# Reshaping a minibinder against the major tropism determinant N-terminal domain

A methionine sat in one of the target's loops, just after a pair of asparagines, placing a flexible, oily side chain next to hydrogen-bonding groups. The target was a major tropism determinant N-terminal domain-containing protein, and the binder was a 76-residue helical minibinder.

Target sequence: MAQIIQHRRDTKANWEQYDPVLAAGEVAVQTDTYQIKVGDGVKKWSELPFVSFGLLDNPEGYFETLSITGVVYDANNMPTEITFSNGSKALYTYDAATGLLTETDYTKEDGTTVFYKVQYTYDTNNLLTSVTRSYV

Starting binder: SEKEEKLKLYKEFLKTLEIFYAFAANMREKYMEEYKEGGDEESLKQAKKQEKNLEMLEKQIKQLKKLIEKVEKELQ

Here is the predicted structure of the unmutated complex.
């Protein structure tokens, strides 16, 4: 018989209201969104980041660990979509005049919900001038 | 730091470009094989498109590698 362990759990509203310090290693589930925080013994619940699949600081590195299961190309034979083994996708947007990559969008496992974007800018000589990331 | 964050994003972009290069190189080779085996002119056209993509990607990769080296020296 499997043993079931339920972690400390509450709604977002209740977590925000009580805002407790979570013990080091304590798992706190936000039940209305299915999100998790892990305590450090110091920070209040509101001061802790949600656990994301190693995606918090380095989403690209996380996707690098996955196998590629599909690629879709545009008419210029450049990738527009890569599908990963977990169902997530990378979606690529190019400047029509230069052909240079301007944006990469990463989706959740549903293959449709974009949560992370990387944007690229170039000067008039097509040299990269910035790479910026944002969370949706 | 902002320079360390920039360096990380540049390195991740470099990995993306290298993956695109590998895909383009692999597809060019396959199209050239099809052309050599069957004389299919459409396959030759597709191989030439990939050669153009490889040239663009090679230039981007070389430039990005130089930019990464510059930022790495600034952090030392």
């Amino acid at each position: 018989m499997a043993q079931i362990i339920q972690h400390r759990r509450d709604t977002k509203a209740n977590w925000e209201q009580y805002d407790p310090v979570l013990a080091a290693g304590e798992v706190a589930v936000q039940t209305d969104t299915y999100q998790i925080k892990v305590g450090d013994g110091v920070k209040k619940w509101s001061e802790l980041p949600f656990v994301s699949f190693g995606l918090l600081d380095n989403p690209e590195g996380y996707f690098e660990t996955l196998s590629i299961t599909g690629v879709v190309y545009d008419a210029n034979n450049m990738p527009t979509e890569i599908t990963f083994s977990n169902g997530s996708k990378a979606l690529y947007t190019y400047d029509a005049a230069t052909g240079l990559l301007t944006e990469t969008d990463y989706t959740k496992e549903d293959g449709t919900t974009v949560f992370y974007k990387v944007q690229y800018t170039y000067d008039t000589n097509n040299l990269l001038t910035s790479v910026t990331r944002s969370y949706v | 730091s902002e320079k360390e964050e920039k360096l990380k994003l540049y390195k991740e972009f470099l990995k993306t470009l290298e993956i695109f290069y590998a895909f383009a190189a692999n597809m060019r080779e396959k199209y050239m094989e099809e052309y050599k085996e069957g004389g299919d002119e459409e396959s030759l056209k597709q191989a030439k498109k990939q050669e153009k993509n490889l040239e663009m990607l090679e230039k981007q990769i070389k430039q990005l590698k130089k930019l990464i080296e510059k930022v790495e020296k600034e952090l030392q």

All structures and outcomes here were computed, and none has been tested by experiment.

That methionine, target M78, lay against binder helix 2, while helix 1 lay across the target's strands and a helix bearing E60 and E64. Each mutant was made from and compared with the parent sequence, meaning the best design up to that point. All substitutions were in the binder.

## Helix 1 against the target's strands and helix

The double mutant T16E, F23A ranked far lower in silico and could not be placed reliably on the target. Binder T16 had grazed target Y92 and L101, and F23 had rested on target V71 and I82. Glutamate probably brought a charge into nonpolar surroundings, while alanine removed a packing ring, but either could have caused the loss.

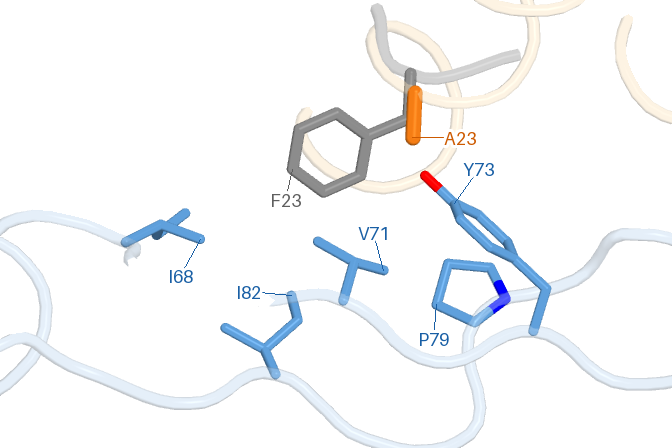
F23A laid onto the parent's pose near target V71 and I82, with the old side chain gray, the new one orange and target residues blue. Only one of the repeated predictions is pictured each time, with dashes for its possible hydrogen bonds; the text counts only contacts that most of the models share.

With F23Y and K49A, predicted affinity fell steeply, again without a dependable pose. Tyrosine added a hydroxyl to the ring facing target V71 and I82, which may have been awkward to bury. Alanine removed the side chain that had hydrogen-bonded to the backbone of target A75. The two effects could not be separated.

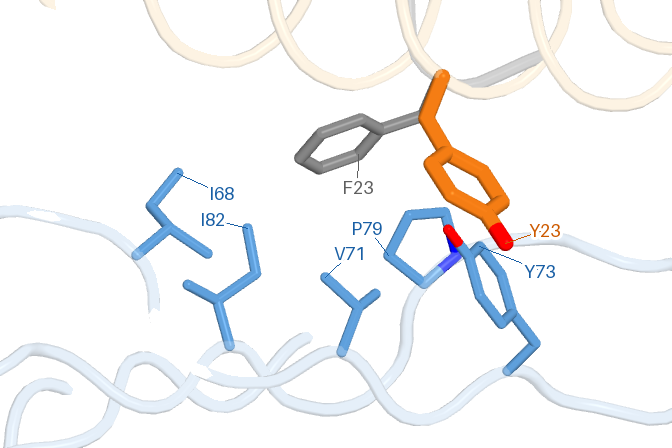
F23Y laid onto the parent's pose, with target V71, Y73 and I82.

E12K with K15L also scored far below the parent in silico. Binder E12 had lain on target E60, close to the like charge of E64. The new K12 touched both and formed a salt bridge with E64, whereas L15 kept its contact with E64 but lost the bridge that K15 had made. Moving the positive charge looked like a fair trade, so the contacts did not explain so large a drop.

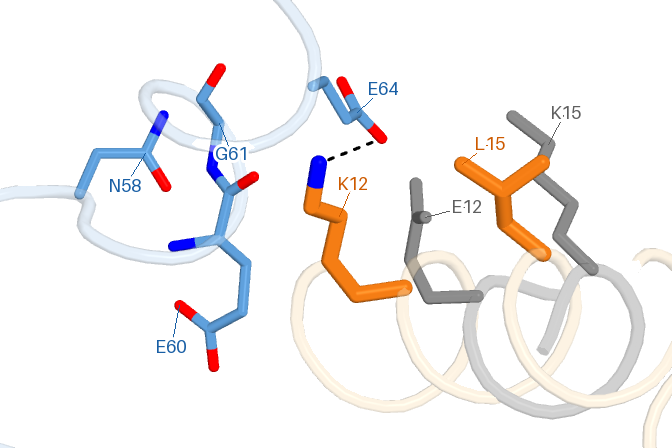
E12K and K15L beside target E60 and E64.

## Helix 2 along the target's loops

N53L made the modelled interaction much weaker and left the binding pose uncertain. The binder's asparagine had both touched target M78 and hydrogen-bonded to the backbone of N76. Leucine is similar in size but cannot make that bond, which suggested that the polar group mattered here.

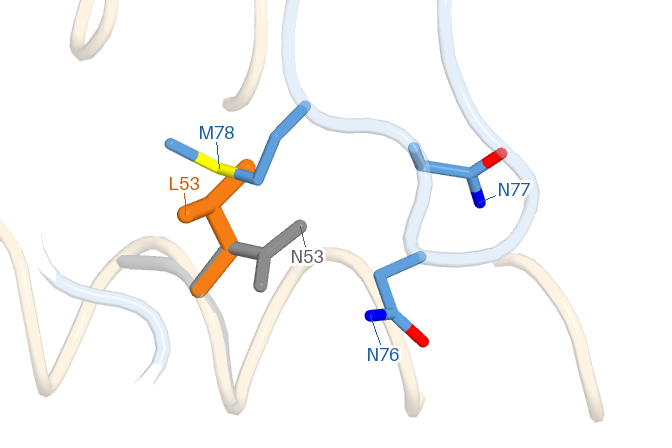
N53L laid onto the parent's pose, next to target N76, N77 and M78.

L67F underperformed badly in silico, and no convincing complex emerged. Binder L67 had only brushed target L128. A light contact need not mean spare room, and the rigid ring may have crowded the interface or the binder's own helices.

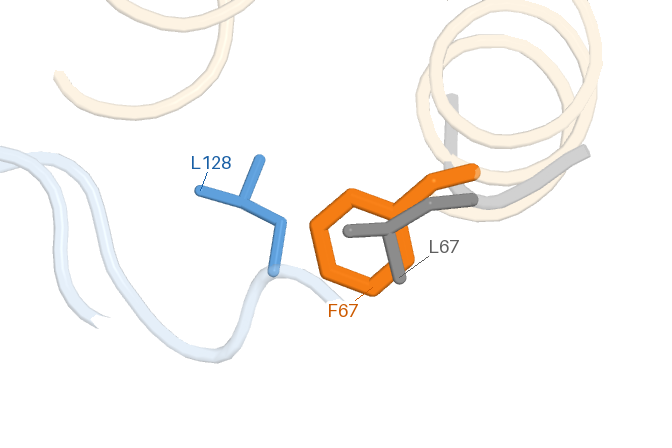
L67F near target L128.

Predicted affinity dropped sharply with Q60R. Like the glutamine before it, the binder's arginine lay against target L100, and it added a hydrogen bond to the backbone of N126. The contacts offered no reason for the decline, a reminder that an extra bond does not guarantee a gain.

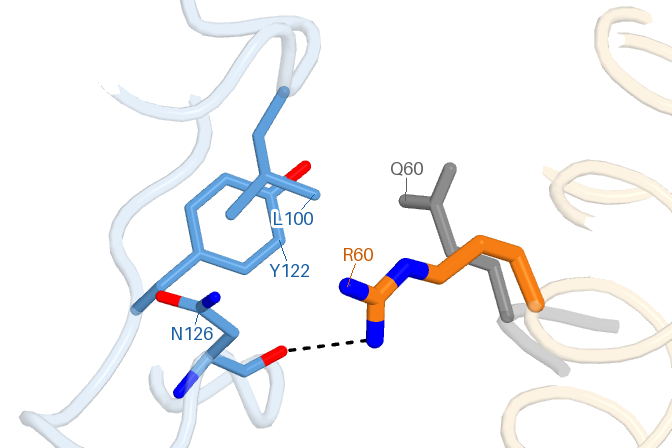
Q60R with target L100, Y122 and N126.

The M56Y mutant ranked far below the parent in silico, with no well-defined position on the target. Binder M56 had nestled against target M78. Two methionines can bend to fit each other, and a broad, stiff tyrosine probably could not adapt in the same way.

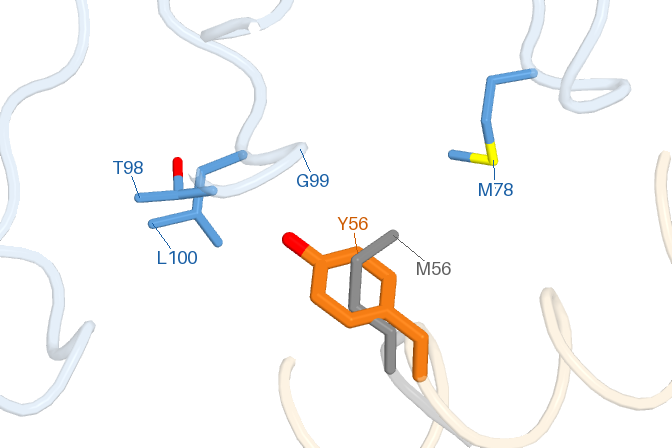
M56Y beside target M78, G99 and L100.

## The first half of helix 1

F13W and T16S together greatly weakened the modelled interaction, and the pose became unreliable. Binder F13 had fitted among target L101, Y120 and L128, where tryptophan may have been too large. Serine also removed a methyl group from T16, near target Y92 and L101, so the ring could not be blamed alone.

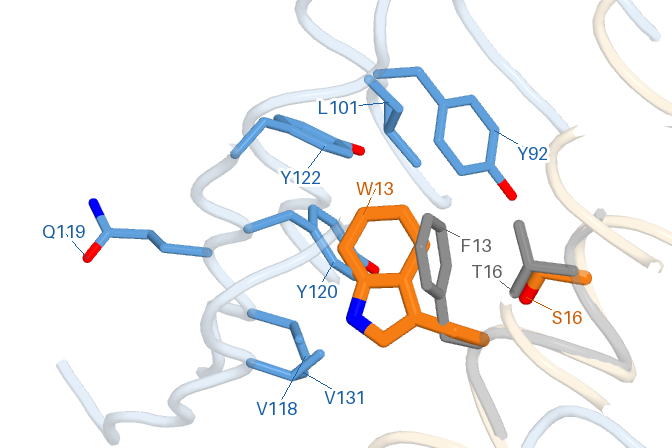
F13W and T16S laid onto the parent's pose, among target Y92, L101 and Y120.

K15P scored far lower in silico and gave no trustworthy pose. Proline lacks a backbone NH and tends to disrupt the middle of a helix. Like the earlier leucine, it also could not replace the lysine's salt bridge to target E64, a plausible cost shared by both mutants.

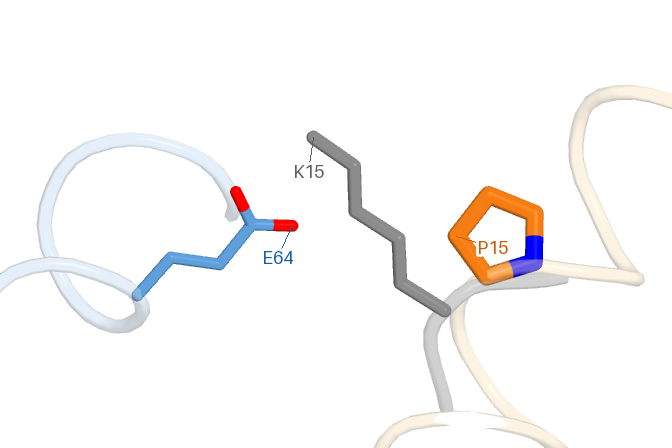
K15P opposite target E64.

For L9I, predicted affinity fell a long way. Binder L9 had reached both target V131 and R133, but isoleucine kept only V131. A new hydrogen bond from binder N53 to the backbone of target N77 did not compensate. Isoleucine branches closer to the backbone, and that shape apparently fitted this strand less well.

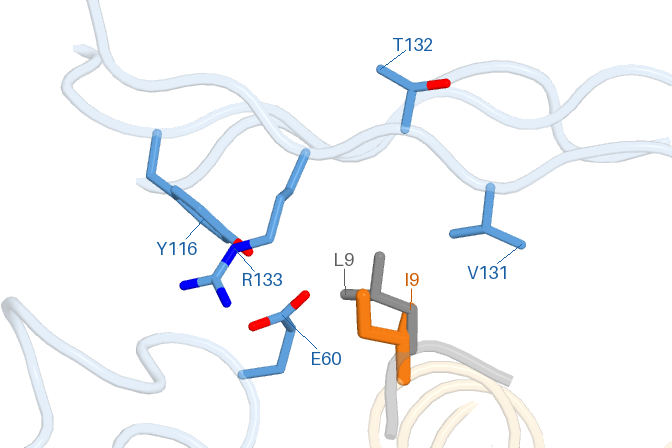
L9I against target V131, T132 and R133.

I19L outperformed the parent in silico. Binder I19 had made no consistent contact with the target, whereas leucine settled against target I68. Branching farther from the backbone probably brought its methyl groups within reach of this nonpolar neighbor, and leucine also favors helices. The I19L mutant became the parent sequence.

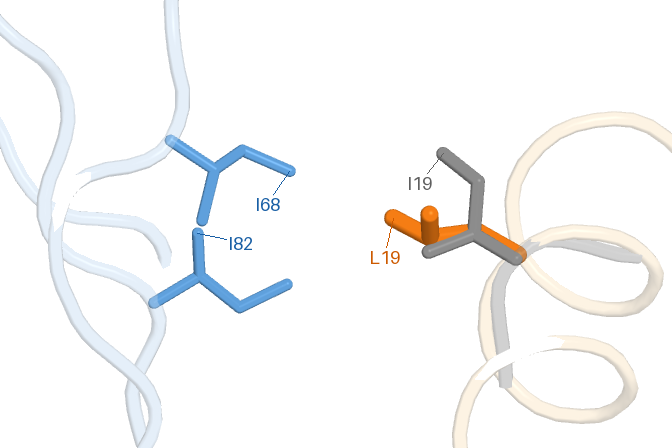
I19L with target I68 and I82.

T16N ranked far lower than this new parent in silico. The threonine's light contacts with target Y92 and L101 gave way to equally light ones with Y92, Y106 and Y120. Changes spread further: binder M56 moved from target M78 to G99 and L100, binder L9 lost target T132, and binder L67 lost target L128, although binder Q50 gained a hydrogen bond to the backbone of target N77. Threonine's compact, partly nonpolar shape may have helped seat the helix. That would also fit the glutamate and serine mutants, though only asparagine was tried alone.

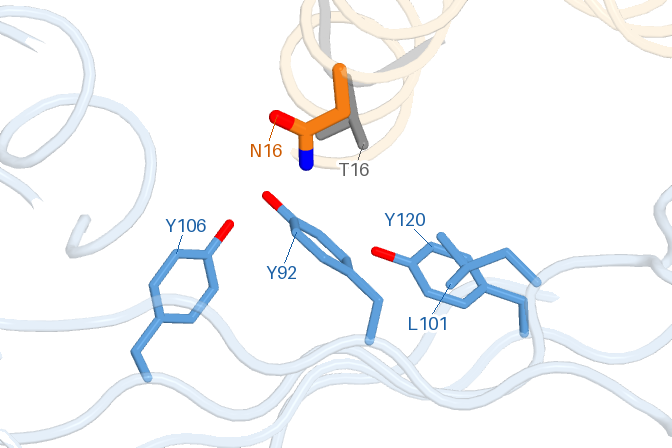
T16N among target Y92, L101, Y106 and Y120.

## Around the rim of the interface

Q63R left predicted affinity essentially unchanged. Glutamine and arginine both lay against target L127, presumably through the hydrocarbon part of the side chain, and the added charge found no partner. The parent kept Q63.

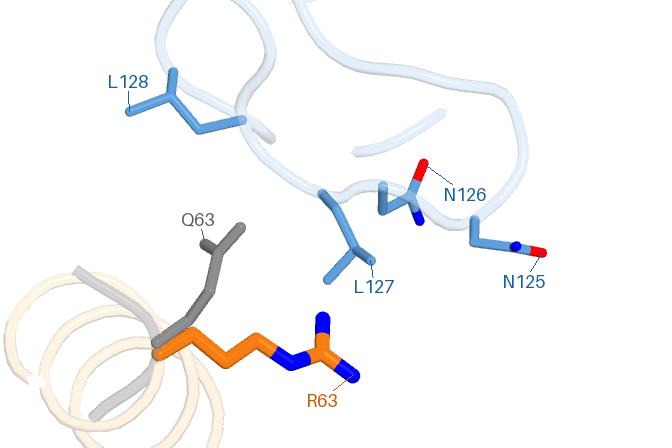
Q63R beside target N126, L127 and L128.

The modelled interaction became far weaker with L57V, and the binder had no clear placement. Its L57 had barely reached target M78, so direct contact explained little. Valine is shorter and less suited to helices, and it may have disturbed the binder's own packing.

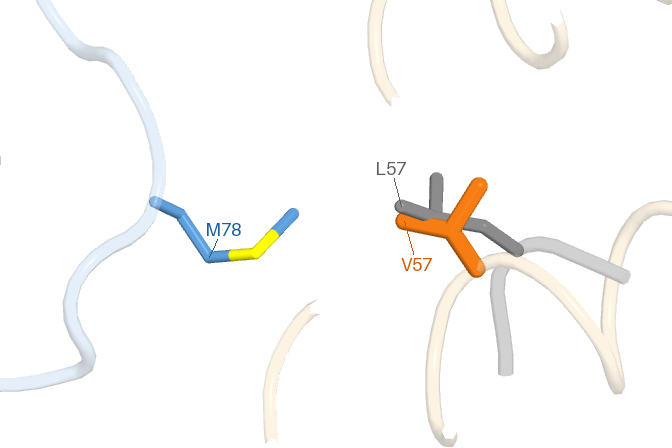
L57V near target M78.

K8M scored above the parent in silico. Binder K8 had hydrogen-bonded to the backbone of target D57 but also sat near the positive charge of target R133. Methionine gave up that bond and leaned on target N58, and relief of the repulsion may have outweighed the loss. Elsewhere, binder M27 gained contact with target N77, while binder F23 lost target I82. K8M was carried forward alongside I19L.

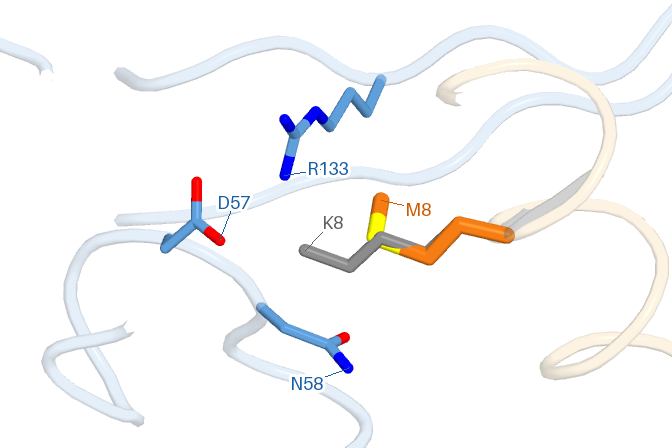
K8M with target D57, N58 and R133, the old binder laid onto the new pose.

Predicted affinity rose with M27R and Q46N. Binder M27 had touched target Y73 and N77. Arginine stayed on Y73 and hydrogen-bonded to N77, while the shorter N46 preserved the bond that Q46 had made to N77. Binder Y31 also gained a hydrogen bond to N77, and binder Q50 gained one to its backbone. This richer polar network plausibly explained the improvement, though neither substitution was tested alone. Both were kept.

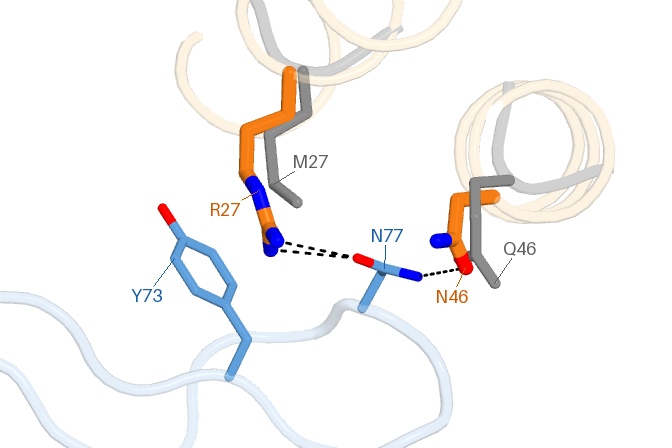
M27R and Q46N around target Y73 and N77.

## What the target wants from a binder

The best design carried K8M, I19L, M27R and Q46N. It ranked far higher in silico than the starting binder and had a confidently predicted interface.

Final binder: SEKEEKLMLYKEFLKTLELFYAFAANRREKYMEEYKEGGDEESLKNAKKQEKNLEMLEKQIKQLKKLIEKVEKELQ

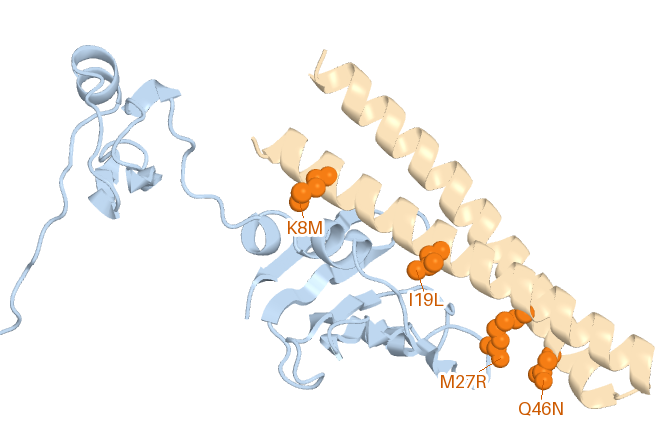
The final complex, with the target pale blue, the binder pale orange and side chains that differ from the start as orange spheres.

The predictions favored a closely fitted nonpolar face on helix 1: binder L9 on target V131 to R133, F13 among target L101, Y120 and L128, L19 on target I68, and F23 on target V71. Leucine beat isoleucine at both 9 and 19, and threonine was preferred at 16. Binder Y10 and F20 extended this face, and E5 formed a salt bridge with target R133, but these were never varied.

At the rim, the predictions favored an uncharged methionine at binder position 8 and retention of K15 opposite target E64. The target loop from A75 to M78 suited hydrogen-bonding partners, supplied by binder R27, Y31, N46, K49, Q50 and N53, with flexible M56 against the target's methionine. Further along helix 2, glutamine was preferred at 60, while 63 accepted glutamine or arginine.

The predictions argued against added aromatic bulk at binder positions 56 and 67, proline within helix 1, valine at 57 and leucine in place of N53. Changes to F13 and F23 also fared poorly, though only in double mutants. Even lightly touching residues such as binder T16, L57 and L67 were, in these models, best left as they were.